# Tuning a nanobody against a Fulvivirga DUF4296 protein

The target, a DUF4296 domain-containing protein from Fulvivirga (possibly just one domain of it): MKIFKIFLLSWILVGCSKGNEVPEDIVAKDKLVPLMLDIYLAEVKLSNLKIVRDTAVSIFETYEGYLFEKHNIDREQYMKSMTYYYDHTEELELIYEALLDTLTVRETKLKAIEDAKMAKRDSLKKRK

The starting binder, a nanobody (VHH): EVQLVESGGGLVQAGGSLRLSCVASGIKQPLEFMAWYRQPPGNERDWVATIVGPRLFYADSVKGRFTVSRDNAKNTLYLQMNSLEPEDTATYYCWDIVEEIWGQGTLVTVSS

The two are predicted to dock like this:
């Protein structure tokens, strides 16, 4: 009876401990991914602006600093965290999966907004 | 729901000054990452200036003549244009880089 209960508890605890066990001074994946996404999107947006390279680099560096403040993440801690995850490929894979999932949700949401606009336009055409 | 409306364009003689306004509606955050662009008649859109937090960046062609400022209480971005030249003739647009939205533009015509 007592041994059987201990095994059940061990099974439940193992199942609940996935995904967030990182050293204390490492940024958790759930906090890191939103910052990484914003940095990526900023880089893409700036590359499309046709600004001379040196000016674009200065703008990006300034905006990147704003993104660190916005997400309340220290730049040194971010660099340390990226080094940590780079050395832990299973954790790094989870980060990239979360990034891809977030980008997919954004694409799906944008498509739904565009489809709703088309449906409204088609409804207006039927009235005439 | 987020909209940008430029105003303050018009006809001005060379050497004159003009102040453009860009009023943002539906935004609940300060205007932290904004840009001014201009499109000369029959040409592509050119970068004019960018504001990122307290920092300002200008295209070489307007540096020293144009000044960007903002009033966060009014959700308004300004472009002060001094020593205007005929080459500054364009439709001026503000752009919220974060929201990826453009205003409708305001026409500036500089006569010689």
């Amino acid at each position: 009876m007592k041994i059987f209960k201990i095994f059940l508890l061990s099974w439940i605890l193992v199942g609940c401990s996935k995904g967030n066990e990182v050293p204390e001074d490492i940024v958790a994946k759930d906090k890191l991914v939103p910052l990484m996404l914003d940095i990526y999107l900023a880089e893409v947006k700036l590359s499309n602006l046709k600004i001379v390279r040196d000016t674009a680099v200065s703008i990006f560096e300034t905006y990147e600093g704003y993104l660190f403040e916005k997400h309340n993440i220290d730049r040194e801690q971010y660099m340390k965290s990226m080094t940590y995850y780079y050395d832990h490929t299973e954790e790094l894979e989870l980060i990239y999966e979360a990034l891809l999932d977030t980008l997919t949700v954004r694409e799906t949401k944008l498509k739904a907004i565009e489809d709703a606009k088309m449906a409204k336009r088609d409804s207006l055409k039927k009235r005439k | 729901e987020v909209q940008l409306v430029e105003s303050g364009g018009g006809l001005v003689q060379a050497g004159g000054s003009l102040r453009l306004s860009c009023v943002a509606s539906g935004i609940k955050q300060p205007l932290e990452f904004m840009a001014w662009y201009r499109q000369p008649p029959g040409n592509e859109r050119d970068w004019v200036a960018t504001i990122v937090g307290p920092r300002l960046f200008y295209a070489d062609s307007v540096k020293g003549r144009f000044t960007v400022s903002r009033d966060n209480a009014k959700n308004t971005l300004y472009l002060q244009m001094n020593s205007l030249e005929p080459e500054d003739t364009a439709t001026y647009y503000c752009w919220d880089i974060v929201e990826e939205i453009w205003g409708q533009g305001t026409l500036v015509t500089v006569s010689s």

The site was mostly helical. It offered a hydrophobic surface made of the target's Leu46, Leu49, Ile59, Tyr63 and Tyr66, along with polar Lys45, Thr55, Ser58 and Thr62, and a loop carrying Lys50 and Ile51. The nanobody met it with its three binding loops, CDR1 to CDR3, and part of its framework. Numbering runs sequentially along each chain and follows no antibody scheme.

Every structure and outcome here is a computed prediction, not a laboratory measurement. Each step made one substitution in the best design so far, the current lead, and was compared with it.

## CDR2 and the helix around Ser58

The first step put tryptophan in place of Phe57, a CDR2 residue that rested on the target's Ser58, Ile59 and Thr62. With this substitution, interaction with the target was predicted to be favoured, and the variant became the current lead. Trp57 kept those contacts, reached the target's Thr55 and formed a hydrogen bond to Ser58. Its broader ring, which carries an NH donor, probably suited this partly greasy, partly polar stretch of helix.

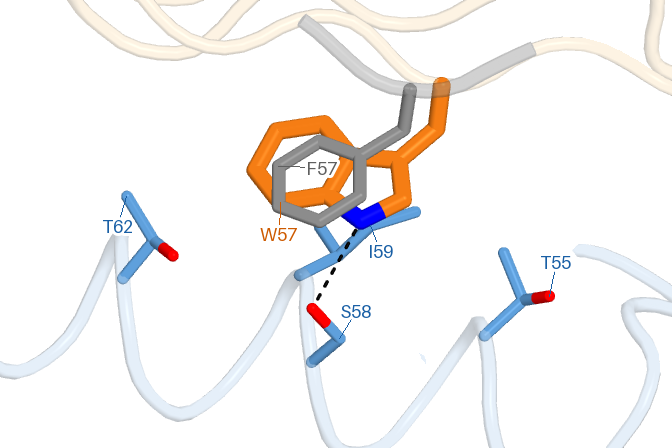
Tryptophan (orange) in place of Phe57 (gray), with the target's Thr55, Ser58, Ile59 and Thr62 in blue. Dashes in these pictures mark polar contacts in a single prediction; only those that persist from model to model count as bonds in the text.

## Around the target's Tyr63 and Tyr66

Next came glutamine in place of Glu32, a CDR1 residue that only grazed the target's Tyr66. The target was predicted to be held about equally tightly, so the lead stood. Gln32 made no consistent contact, suggesting that the charge here contributed little.

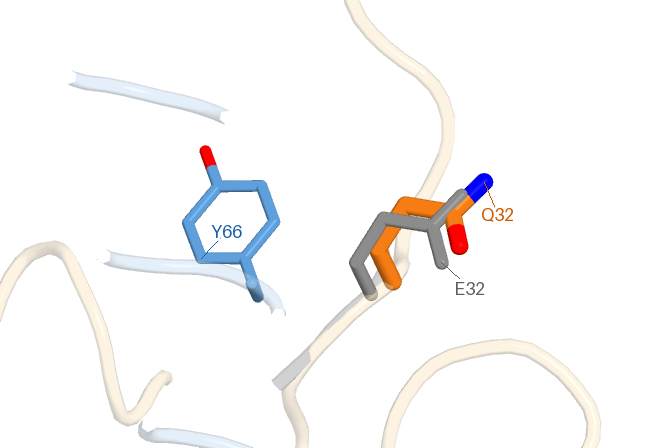
Glutamine in place of Glu32, shown with the target's Tyr66.

In CDR2, isoleucine went in place of Pro54, which also just brushed the target's Tyr66. Carrying it, the nanobody was expected to bind much like the current lead, which was kept. Ile54 found no lasting partner, so its hydrophobic side chain apparently had little to bury itself against.

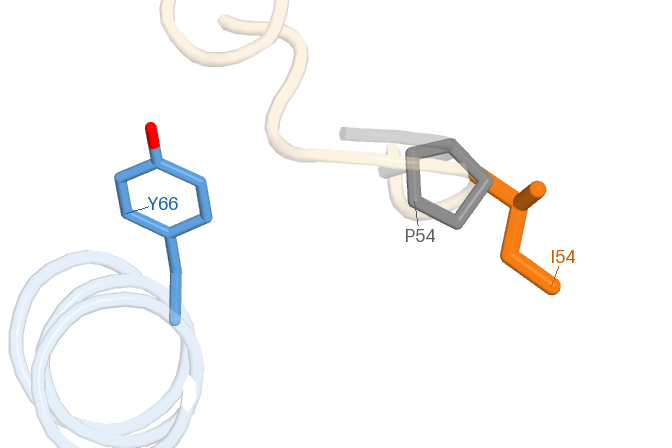
Isoleucine in place of Pro54, shown with the target's Tyr66.

The following step placed tryptophan at CDR1's Phe33, which in the current lead lay against the target's Tyr63 and Tyr66. Predicted affinity held steady, and phenylalanine stayed. Trp33 touched the target's Ala42, Leu46, Ile59 and Tyr63. Meanwhile, CDR3's Trp95 lost contact with the target's Leu49, and Ile97 and Val98 lost their backbone hydrogen bonds to its Lys45. The bigger ring may have gained its contacts at the neighbouring loop's expense.

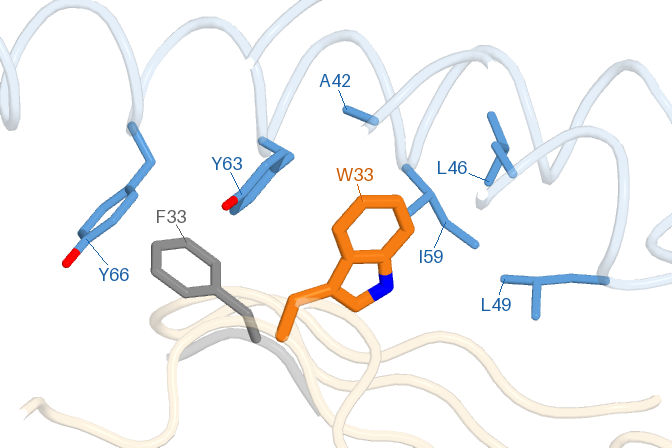
Tryptophan in place of Phe33, among the target's Ala42, Leu46, Leu49, Ile59, Tyr63 and Tyr66.

## Positions 57, 33 and 32 along the helical face

Histidine was then tried in place of Trp57, which covered the target's Thr55, Ser58, Ile59 and Thr62 and hydrogen-bonded to Ser58. Interaction was predicted to be strongly disfavoured, and the substitution was dropped. The variant could not be placed on the target with confidence. Histidine also offers a ring NH, but it was probably too small and polar to stand in for tryptophan.

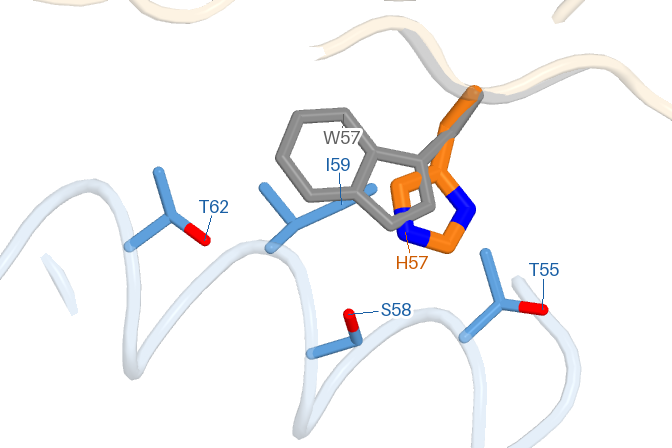
Histidine in place of Trp57, laid onto the earlier design's pose beside the target's Thr55, Ser58, Ile59 and Thr62.

Back in CDR1, tyrosine in place of Phe33 added a hydroxyl to the ring that sat against the target's Tyr63 and Tyr66. The modelled hold on the target was weaker, so the lead was unchanged. Tyr33 touched the same two residues, and the contacts therefore did not explain the drop. One possibility is the cost of burying a hydroxyl without a partner.

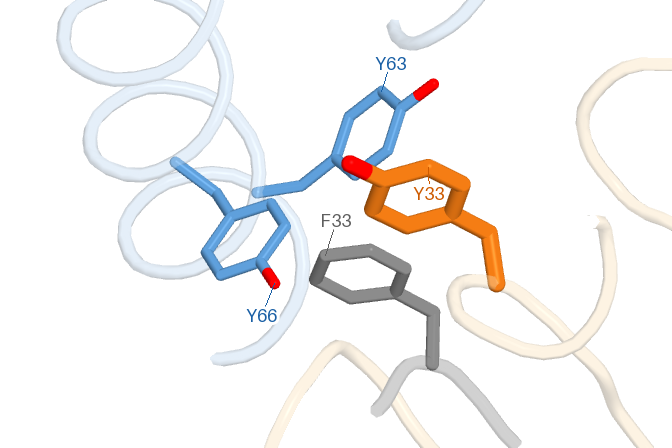
Tyrosine in place of Phe33, against the target's Tyr63 and Tyr66.

Another step set isoleucine in place of Trp57, on the target's helix from Thr55 to Thr62. This nanobody was predicted to be a far weaker binder than the current lead and was set aside. No reliable binding pose emerged. Isoleucine is very hydrophobic, so greasiness alone did not seem to be enough here.

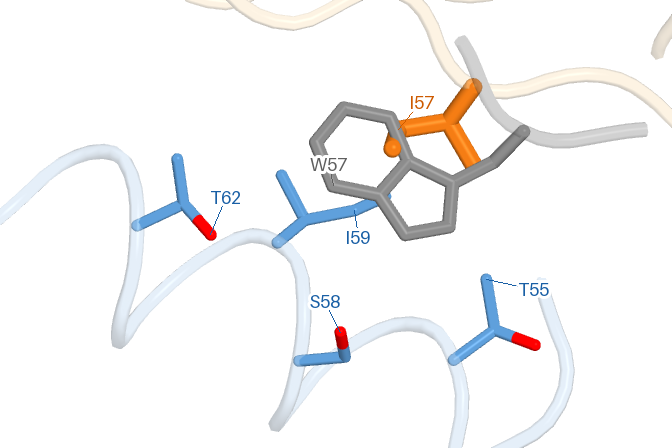
Isoleucine in place of Trp57, with the target's Thr55, Ser58, Ile59 and Thr62.

Aspartate in place of Glu32 kept the negative charge but shortened the side chain that skimmed the target's Tyr66. Computed affinity was essentially unchanged, and glutamate remained. Like glutamine, Asp32 had no stable contact, which suggested that this lead depended little on the position.

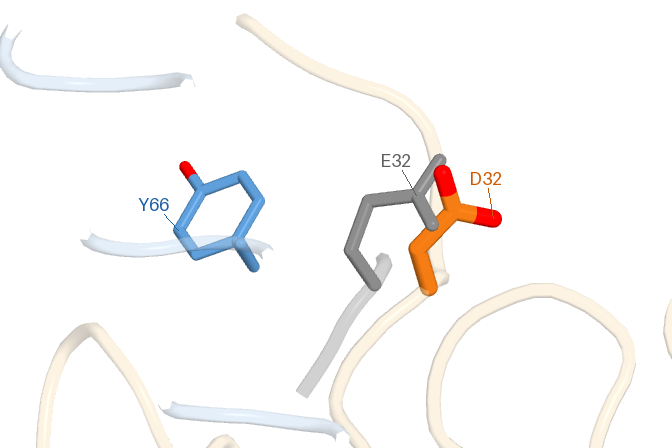
Aspartate in place of Glu32, shown with the target's Tyr66.

## The patch from Thr55 to Thr62

Valine was next in place of Trp57, the residue spanning this patch and hydrogen-bonding to the target's Ser58. The prediction strongly disfavoured interaction, and the lead stood. The modelled complex was too uncertain to read contacts from, but such a short side chain could hardly have spanned two turns of helix.

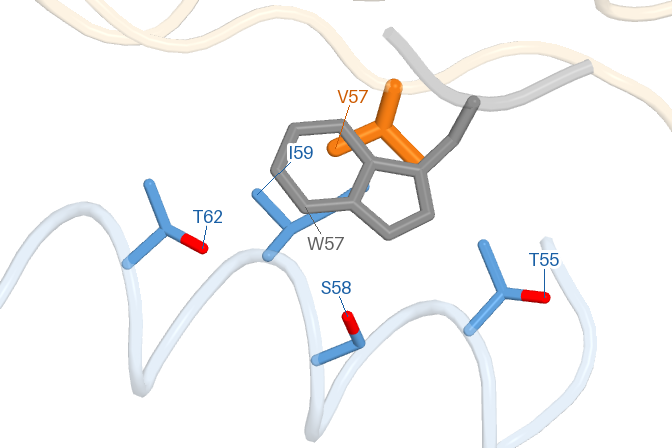
Valine in place of Trp57, with the target's Thr55, Ser58, Ile59 and Thr62.

Methionine in place of Trp57 offered the same four target residues a long, flexible side chain. The target was expected to be held much more weakly, so tryptophan was retained. Again there was no trustworthy pose. Length apparently could not replace the flat, hydrophobic face shared by tryptophan and the original phenylalanine.

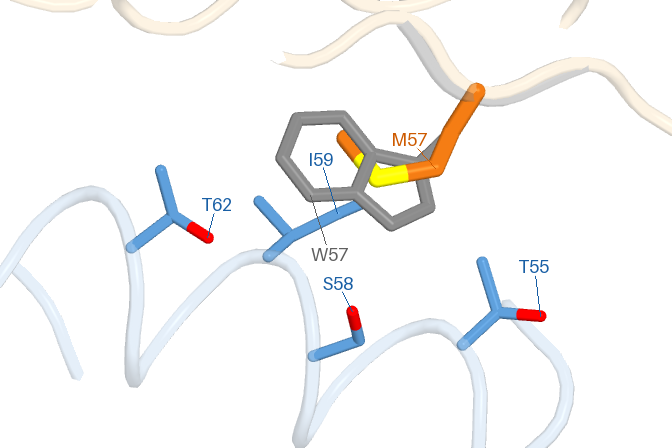
Methionine in place of Trp57, laid onto the earlier design's pose beside the target's Thr55, Ser58, Ile59 and Thr62.

Nearby in CDR2, glutamine went in place of Arg55, which leaned on the target's Thr62 and hydrogen-bonded to it. In the prediction, this was no different a binder from the current lead, which carried on. Gln55 still touched Thr62 but lacked the hydrogen bond, and the binder's Val98 lost its backbone bond to the target's Lys45. Neither those bonds nor arginine's charge seemed essential.

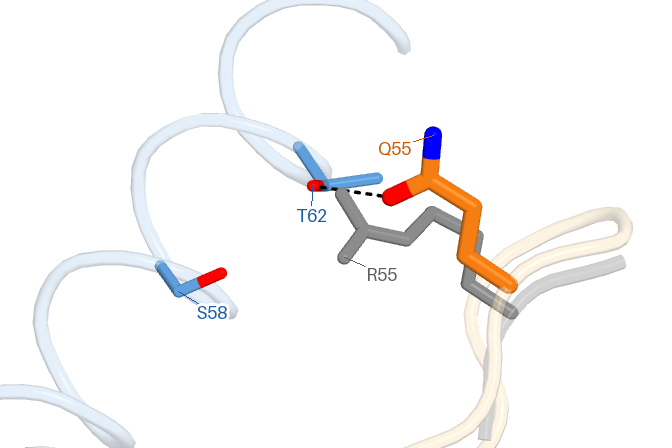
Glutamine in place of Arg55, near the target's Ser58 and Thr62.

## CDR3 and CDR1 between Lys45 and Tyr63

In CDR3, asparagine was put in place of Ile97, whose only contact in the current lead was a backbone hydrogen bond to the target's Lys45. Predicted affinity stayed level, and the substitution was not kept. Asn97 preserved that bond, although neighbouring Val98 lost its own. A backbone bond needs no particular side chain, and isoleucine's had probably been doing little.

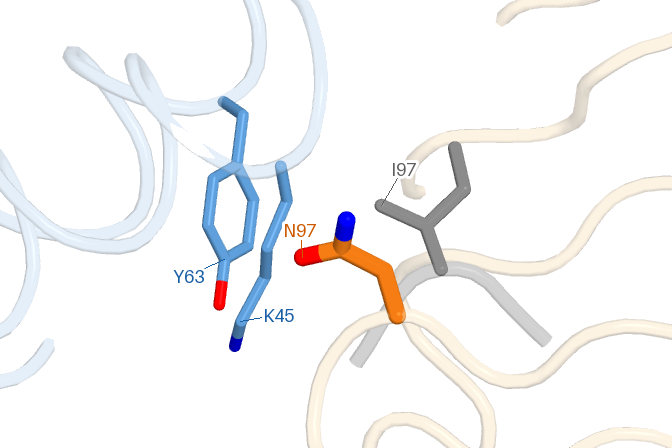
Asparagine in place of Ile97, with the target's Lys45 and Tyr63.

Leucine in place of Ile97 then changed only the side chain's branching, at the residue backbone-bonded to the target's Lys45. Interaction was computed to be favoured, and this variant became the current lead. Leu97 kept the bond and added packing against the target's Lys45 and Tyr63. The binder's Glu32 also settled against Tyr66, and framework Tyr37 hydrogen-bonded to the backbone of the target's Leu49. Branching one carbon farther out probably let leucine reach surface that isoleucine and asparagine missed.

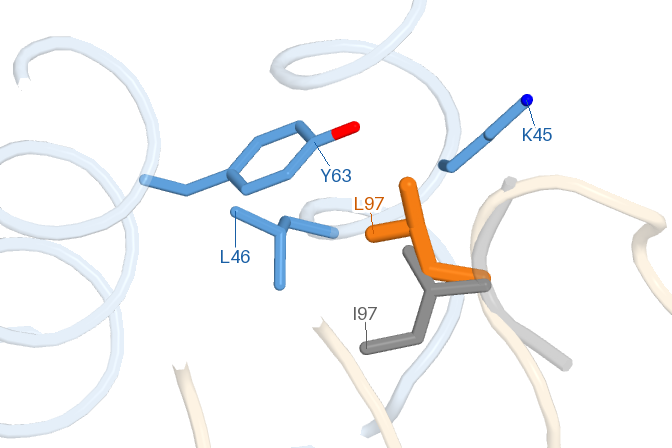
Leucine in place of Ile97, with the target's Lys45, Leu46 and Tyr63.

On that background came leucine in place of Phe33, whose ring now touched the target's Leu46, Ile59 and Tyr63. The target was predicted to be held more tightly, and the design carrying Leu33, Trp57 and Leu97 took over as the current lead. Leu33 kept Leu46 and Tyr63 but gave up Ile59. Around it, the binder's Gln29 gained a hydrogen bond to the target's Lys70, Glu32 reached Tyr63, and Leu97 reached Ala42. A smaller nonpolar side chain may have let both loops settle closer, whereas tryptophan had cost CDR3 some contacts in an earlier lead.

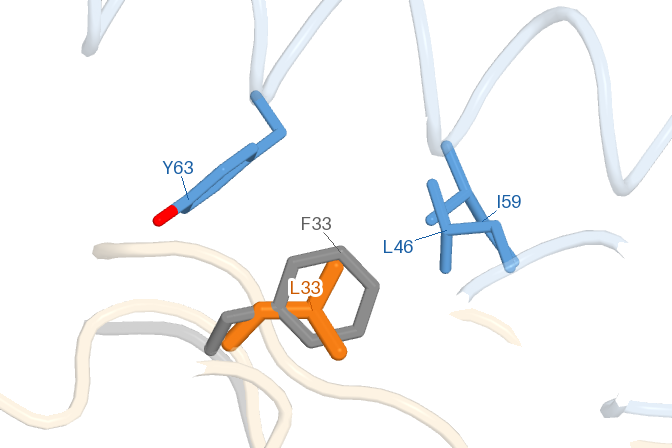
Leucine in place of Phe33, with the target's Leu46, Ile59 and Tyr63.

The next step put leucine in place of Val98, a CDR3 residue that met the target through a backbone hydrogen bond to Lys45. This variant was predicted to be a much weaker binder than the current lead and was discarded. Leu98 traded that bond for contact with the target's Tyr63, and the binder's Glu100 gained a salt bridge to Lys45. CDR1, however, lost the contacts of Gln29 with Lys70, Glu32 with Tyr63 and Leu33 with Leu46. Since Val98's bond had vanished harmlessly before, the likelier cause was the larger side chain disturbing CDR1.

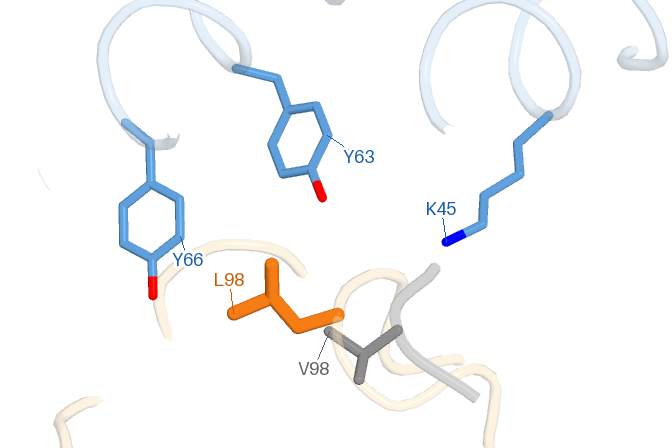
Leucine in place of Val98, with the target's Lys45, Tyr63 and Tyr66.

## CDR2 opposite Ser58

Threonine was tried in place of Trp57, which still lay across the target's Thr55, Ser58, Ile59 and Thr62 with its hydrogen bond to Ser58. Predicted affinity fell steeply, and the lead stayed as it was. The variant had no dependable pose. Threonine can form hydrogen bonds, but it presumably lacked the reach and surface this patch needed.

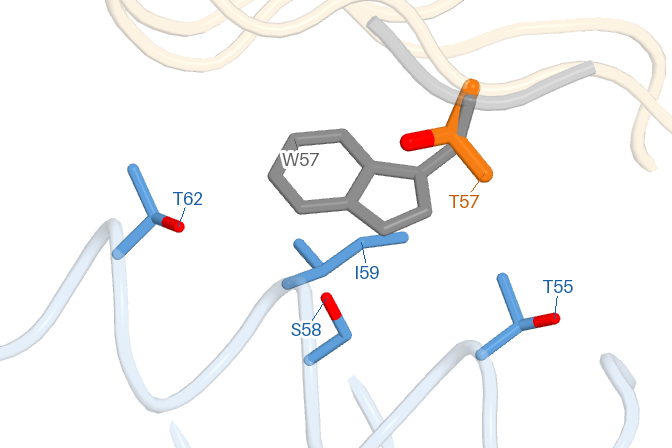
Threonine in place of Trp57, with the target's Thr55, Ser58, Ile59 and Thr62.

## The assembled interface

The best design overall carried leucine in place of Phe33, tryptophan in place of Phe57 and leucine in place of Ile97. Its interface was modelled with confidence, and it was predicted to bind far better than the starting nanobody.

Its sequence: EVQLVESGGGLVQAGGSLRLSCVASGIKQPLELMAWYRQPPGNERDWVATIVGPRLWYADSVKGRFTVSRDNAKNTLYLQMNSLEPEDTATYYCWDLVEEIWGQGTLVTVSS

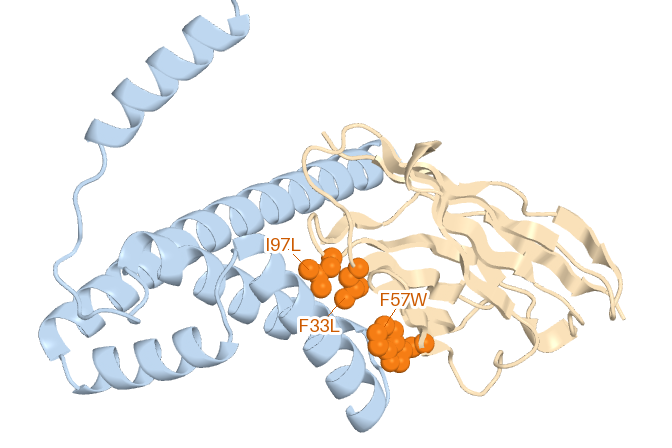
The whole final complex, with the target in pale blue, the binder in pale orange and the side chains that differ from the start as orange spheres.

## What this target wants from a binder

The predictions favoured a large, hydrophobic aromatic ring at binder position 57, with tryptophan best, covering the target's helix from Thr55 to Thr62 and hydrogen-bonding to Ser58. They also favoured leucine at 33 and 97, both against the target's Leu46 and Tyr63, with Leu97 extending to Ala42 and Lys45. At 98 they preferred valine, with the backbone of both 97 and 98 bonding to Lys45.

Several untested binder residues completed the modelled interface. Tyr37 and Trp95 met the target's Leu49, Trp47 met Ile51 and Thr55, Thr50 met Ile59, and Val52 met Thr62 and Tyr63. Polar links ran from the binder's Gln29, Glu44 and Glu100 to the target's Lys70, Lys50 and Arg106, respectively. Binder positions 32, 54 and 55 tolerated the few substitutions tried, without gain.

The predictions argued most strongly against histidine or non-aromatic side chains at 57 and against leucine at 98, and less severely against tyrosine at 33. They favoured side chains that fitted their own patch while leaving the neighbouring loops in contact with the target.